# A minibinder against a Gimesia DUF4279 protein

The site posed a mixed chemical problem: exposed backbone along a strand needed hydrogen-bond partners, while hydrophobic side chains lay close to acidic ones that are costly to bury. The target was a DUF4279 domain-containing protein from Gimesia, possibly a single domain of it. All structures and binding outcomes here came from computation, and none was measured.

Target: MSTTNWCEIYVDGNISCQALAEEVIAITNAKNAHSYNGRRWEVSTTVLSIDVERNQNQKYSSIWSRISAWWRNEKVADDEFLFYPLVISAEPNHESVYKEYKDLIAQIIQRIKCLGLRFALVADFEVE

Starting 81-residue binder: MVEKVLLEVTYDGETRSAEIEFDGRYLKITTPSLIEPKEGESMEQRKISRQDIAMMYLKVKNGEPYYPSKGIDVKLIPLDN

Modelled complex:
Amino acid sequence: MSTTNWCEIYVDGNISCQALAEEVIAITNAKNAHSYNGRRWEVSTTVLSIDVERNQNQKYSSIWSRISAWWRNEKVADDEFLFYPLVISAEPNHESVYKEYKDLIAQIIQRIKCLGLRFALVADFEVE
Amino acid sequence: MVEKVLLEVTYDGETRSAEIEFDGRYLKITTPSLIEPKEGESMEQRKISRQDIAMMYLKVKNGEPYYPSKGIDVKLIPLDN
């Protein structure tokens, strides 16, 4: 059985991509972080590589549909998490750091919970 | 309330699969072959992303049509014991 211990965390709530990236940088104690036009942050450490970015999946394809949903105060359903506006994508650098990597992912998720944000996790491993 | 299924994706006469576990918030995808290109395939021609797999699962479980490209057939097969 071959796993790479990748994960994607879909995040929704009152937070900007930059603010979420700053939380990730703080949790991972990253020294190498790069912003790409304010839409994507690339964060790396000796343990993992993380992208924090705006999600490209759109539930509504037209601007009128988006305006109408906003007017009705329509929210993305819990099971429509692939359309949440922000995505954290992560993978470990080496198999030797899988435990530390998973601990960091759990800390990121805990912080997201503490901030009162909705989230869902897609991964090939279990998060404690 | 953890759902465990085999997601089968058939394209061009070939079937690949992924094991999926989902509890409403955590979606675990285990696939030995579904994400990686087969020998002789370019990454551009045959890559099915992790997001595609998750979308296929969520759409099919809800009875919604999902056509990331024409000619893809998707089935969910219960795995629970």

Initially, the binder's third strand paired with the backbone of target L121 and A123, and its helix lay against target W6, F81 and L82. Each mutant was made from the template, the best design so far, and compared with it.

## The paired strand and its surroundings

The first mutant, L to M at position 27, I to L at 35, E to R at 44 and E to K at 64, was a better predicted binder and became the template. M27 kept leucine's backbone hydrogen bonds and its packing on target F81 and V122. K64 grazed target E80, while positions 35 and 44 made no steady contact. Replacing glutamates with basic residues may have suited the acidic surface.

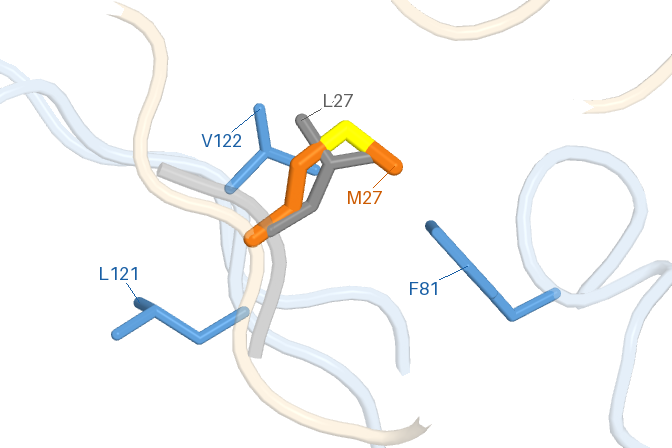
L to M at binder position 27 beside target F81, L121 and V122, with the old side chain gray, the new one orange and target residues blue. These views use one predicted model apiece and draw its polar contacts as dashes; the text counts only contacts that most of the models share.

With F to Y at position 22 and K to L at 28, computed binding went down sharply. F22 had rested on target F81, and K28 had lain along target D124 to E126, forming a salt bridge with E126. The mutant could not be placed reliably, leaving the cause unclear.

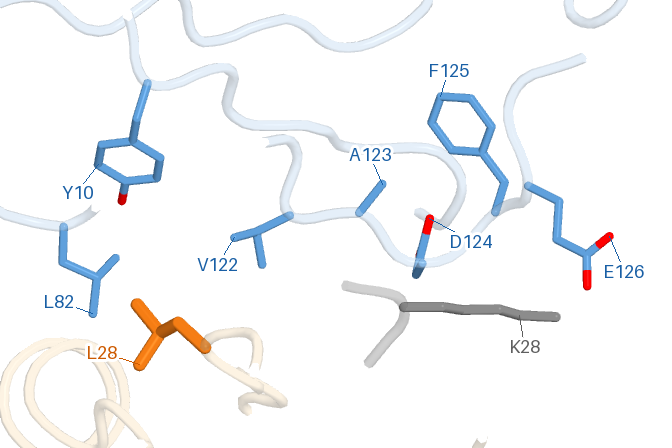
K to L at position 28, laid onto the earlier pose, near target D124, F125 and E126.

R to E at position 25, Y to A at 26, R to K at 50 and L to A at 58 also came out far behind in the prediction, with no dependable pose. R25 and Y26 had covered target F119, R50 had touched target W6, and L58 had met target F81 and L82. Losing so much side-chain bulk at once probably hurt.

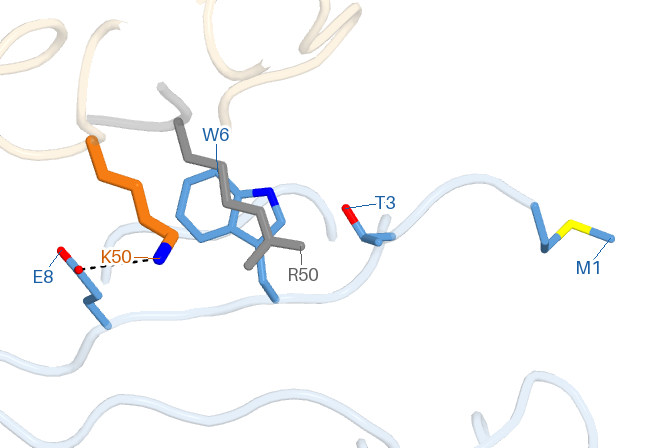
R to K at position 50 near target W6 and E8.

The modelled interface improved with K to R at position 4, K to L at 28, P to S at 32 and D to H at 52, and all four were carried forward. L28 gave up the salt bridge but still lay on target D124 and F125, so lysine was evidently dispensable here. The other edited residues made no steady contact. The binder shifted, bringing its P37 onto target S2 and its M43 onto target S89 and A90.

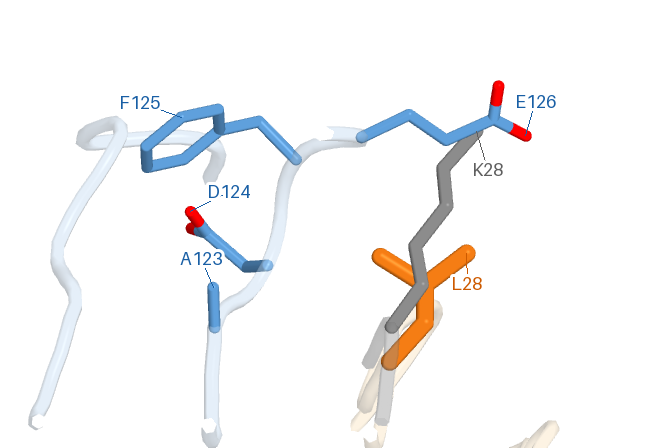
K to L at position 28 beside target A123 to E126.

## The helix and the neighbouring strand

Y to F at position 26, K to A at 47, H to R at 52 and P to L at 65 gave a much poorer predicted binder without a trustworthy pose. Phenylalanine lacked the hydroxyl that Y26 had offered target K113, and alanine could not replace the salt bridge from K47 to target E53. Positions 52 and 65 had made no steady contact.

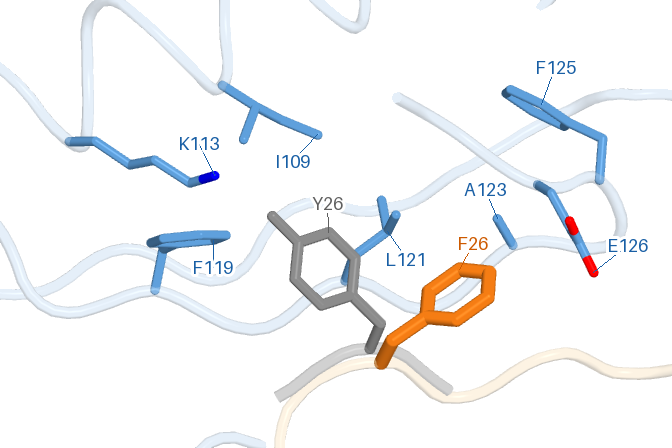
Y to F at position 26 near target K113, F119 and L121.

The modelled interface deteriorated greatly with M to A at position 27 and A to W at 54. A27 preserved the strand pairing but no longer reached target F81. W54 met target F81 and V122, whereas alanine had touched target L82. The pose moved and binder I29 left target V122, suggesting that the redistributed bulk fitted this hydrophobic patch badly.

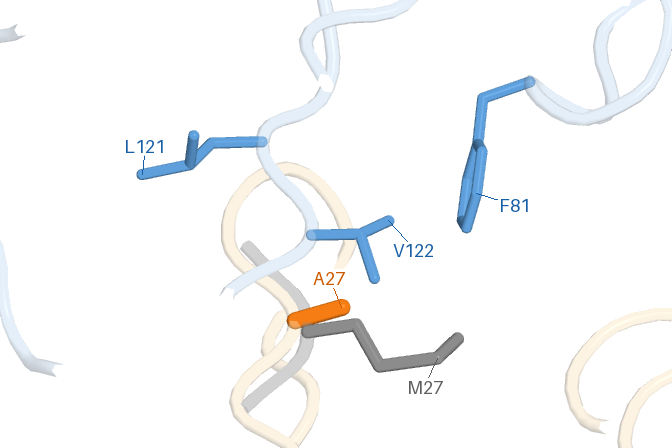
M to A at position 27 beside target F81, L121 and V122.

Computed binding went down with M to Y at position 55 and K to L at 59. Methionine had touched target L82 and F83, but the stiffer tyrosine reached only L82. Neither residue at 59 made steady contact, and a salt bridge from binder K64 to target E80 disappeared.

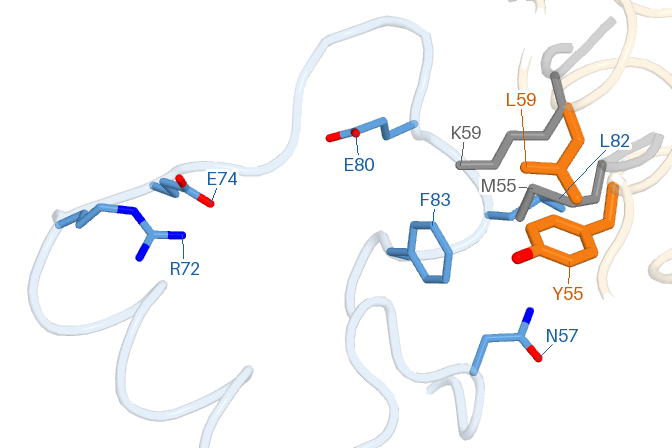
M to Y at position 55 and K to L at 59, with target residues including E80, L82 and F83.

The mutant with Y to F at position 26 and R to K at 50 came out behind in the prediction. F26 stayed on target F119 and L121 without the hydrogen bond to K113. R50 had bridged target E8 and E91, while K50 held only E8, perhaps because lysine lacks arginine's broad charged group.

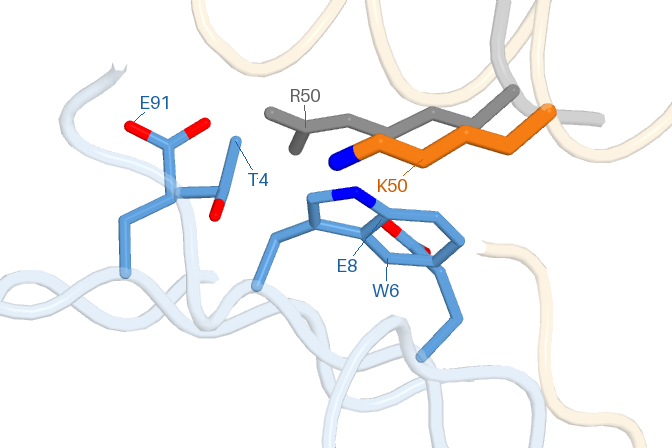
R to K at position 50 near target W6, E8 and E91.

Y to W at position 26, M to L at 27, L to I at 28 and Y to K at 67 sent computed binding far down, and no convincing pose emerged. The strand residues had contacted target F119, F81 and F125 respectively, while Y67 had no steady partner. Leucine had already fitted position 27 in the starting design, making the neighbouring edits likelier suspects.

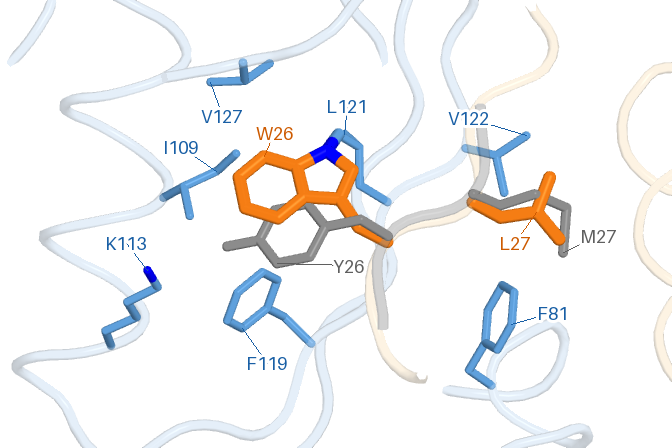
Y to W at position 26 and M to L at 27 near target F81, F119, L121 and V122.

A far poorer predicted binder resulted from Y to V at position 26 and R to E at 50. Its placement was uncertain. Valine removed the ring that had covered target F119, and glutamate put negative charge where arginine had paired with target E8 and E91, making repulsion plausible.

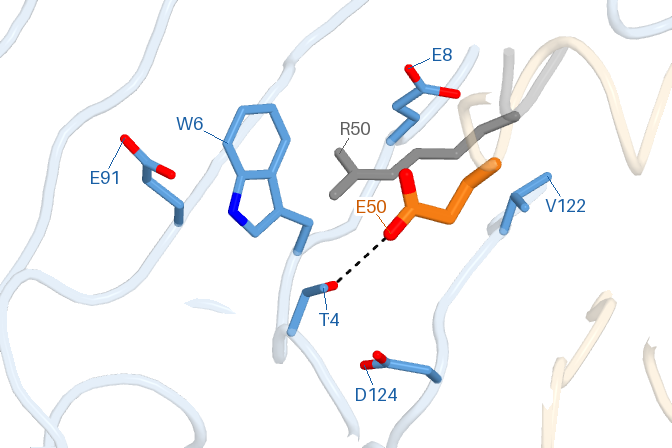
R to E at position 50 near target W6, E8 and E91.

## The helix's charged face

With K to I at position 47, K to Q at 59, P to G at 65 and Y to W at 67, the modelled interface deteriorated. K47 had lain against target E8 and V87 and paired with E53, but uncharged I47 made no steady contact. Neither did the other edited positions, before or after. Binder P37 and M43 also lost contacts.

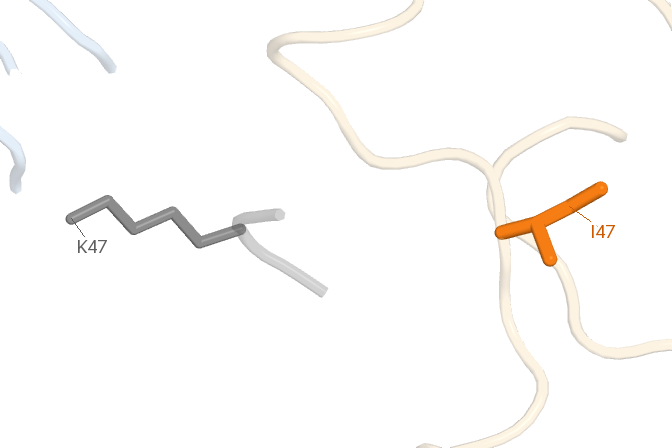
K to I at position 47, with the old binder laid onto the new pose and no target residue close enough to draw.

L to A at position 35, R to Q at 46, K to R at 47 and P to V at 68 came out far behind in the prediction. Position 35 lost a faint touch on target W6, and 68 remained without a partner. Q46 dropped the salt bridge to target E91, and R47, though positive, dropped the one to target E53. In the shifted pose binder R50 also left E91, suggesting that these charge pairs depended on one another.

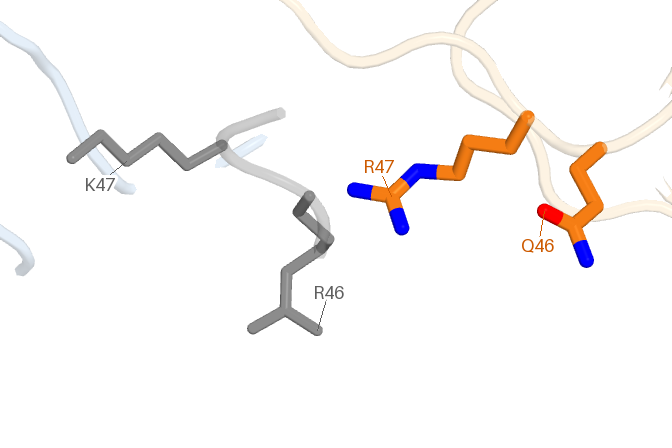
K to R at position 47 and R to Q at 46, with the old binder laid onto the new pose and no target residue near enough to show.

## The strand and the flanking loops

Computed binding went up with Y to T at position 26 and S to A at 49, giving a new template. T26 touched only target L121, so tyrosine's contacts with K113 and F119 were not essential. Position 49 made no steady contact. The binder resettled with its F22 on target D78, L28 on E126 and T30 on D124. Threonine favors strands and alanine favors helices, which may have helped, but the contacts did not explain the gain.

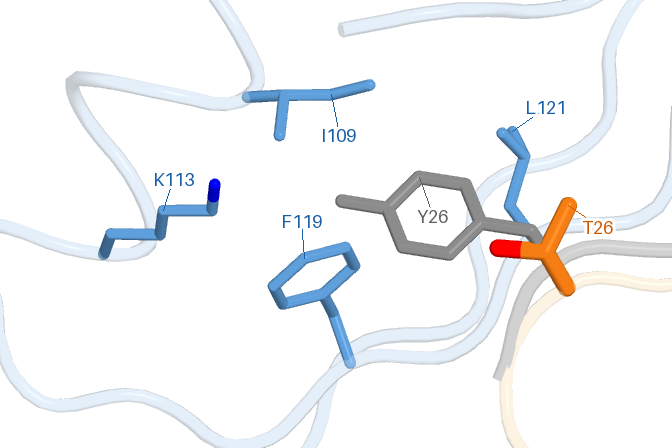
Y to T at position 26 near target K113, F119 and L121.

The modelled interface deteriorated badly with L to R at position 28, K to R at 47, N to L at 62 and K to Q at 64. The pose shifted, and R28 touched target D124 and F125 but left E126, while R47 kept the salt bridge to target E53. L62 lost asparagine's hydrogen bond to the backbone of target A77, and Q64 lost lysine's salt bridge to target E74. Releasing that loop probably contributed.

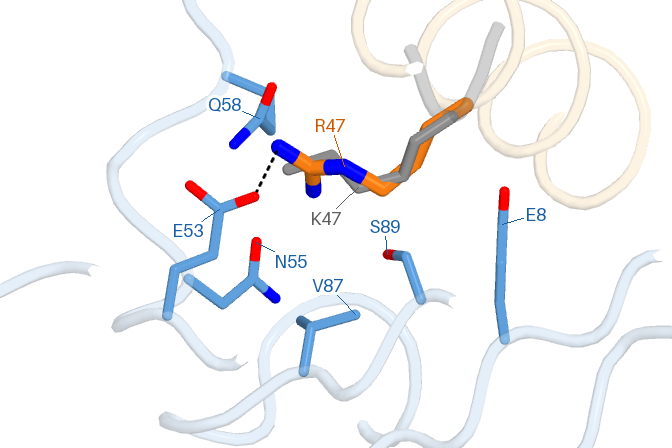
K to R at position 47 near target E8, E53 and V87.

F to V at position 22, L to R at 34, P to M at 37 and P to L at 65 made a much poorer predicted binder. The smaller V22 no longer reached target D78 and F81, and M37 lost proline's contact with target M1 and S2. Positions 34 and 65 had no steady partner either way.

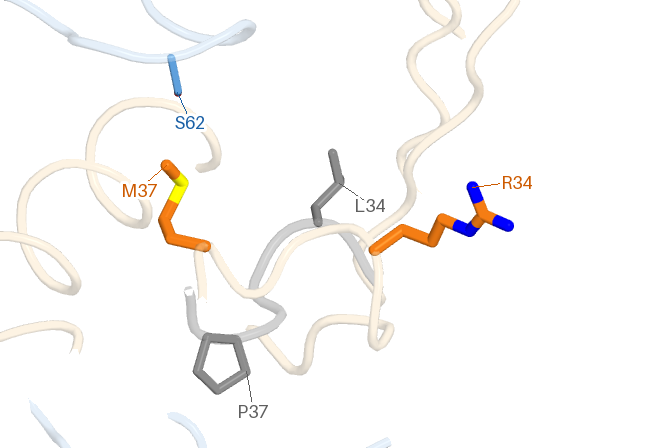
P to M at position 37 and L to R at 34, with the old binder laid onto the new pose and target S62 drawn.

F to Y at position 22 with I to V at 53 left computed binding about level, and the template stayed. Y22 kept a ring on target F81 but left D78, and position 53 made no steady contact. As the pose shifted, binder M43 gained target A90 and binder K59 lost its salt bridge to target D79.

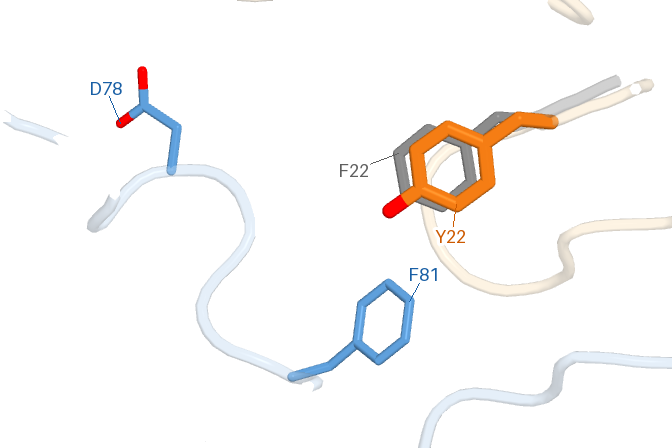
F to Y at position 22 beside target D78 and F81.

## The whole interface

The best design was the template carrying T26 and A49. It came out far ahead of the start in the prediction, with a confidently modelled interface.

Best design: MVERVLLEVTYDGETRSAEIEFDGRTMLITTSSLLEPKEGESMRQRKIARQHIAMMYLKVKNGKPYYPSKGIDVKLIPLDN

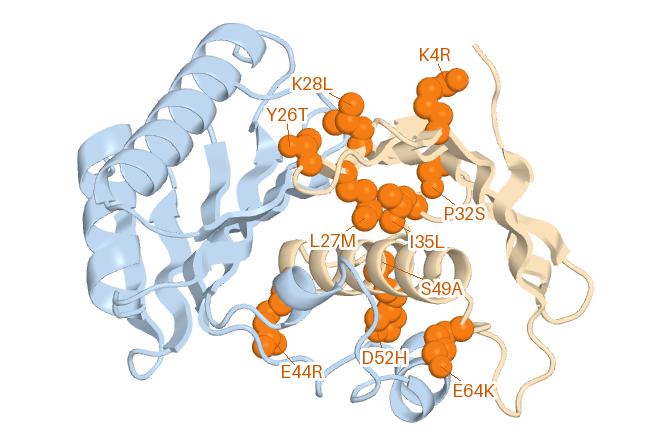
The final complex, with the target pale blue, the binder pale orange and side chains that differ from the start as orange spheres.

Because edits came in groups, preferences at single positions remained inferences. The predictions favored pairing binder residues 25 to 29 with the backbone of target L121 and A123, with threonine at 26, methionine at 27 and leucine at 28. Around target F81 and L82, they favored an aromatic ring at binder position 22 and flexible hydrophobic side chains such as M55 and L58.

They also favored positive charge on the binder: R46 and R50 for target E8 and E91, K47 for target E53, and K59 and K64 for target D79 and E74, with binder N62 bonding to the intervening loop. Changes to avoid, judging by the poorer predicted mutants, were removing or reversing those charges, swapping lysine and arginine at 47 or 50, shrinking 22 or 58, and combining a small residue at 27 with a bulky one at 54.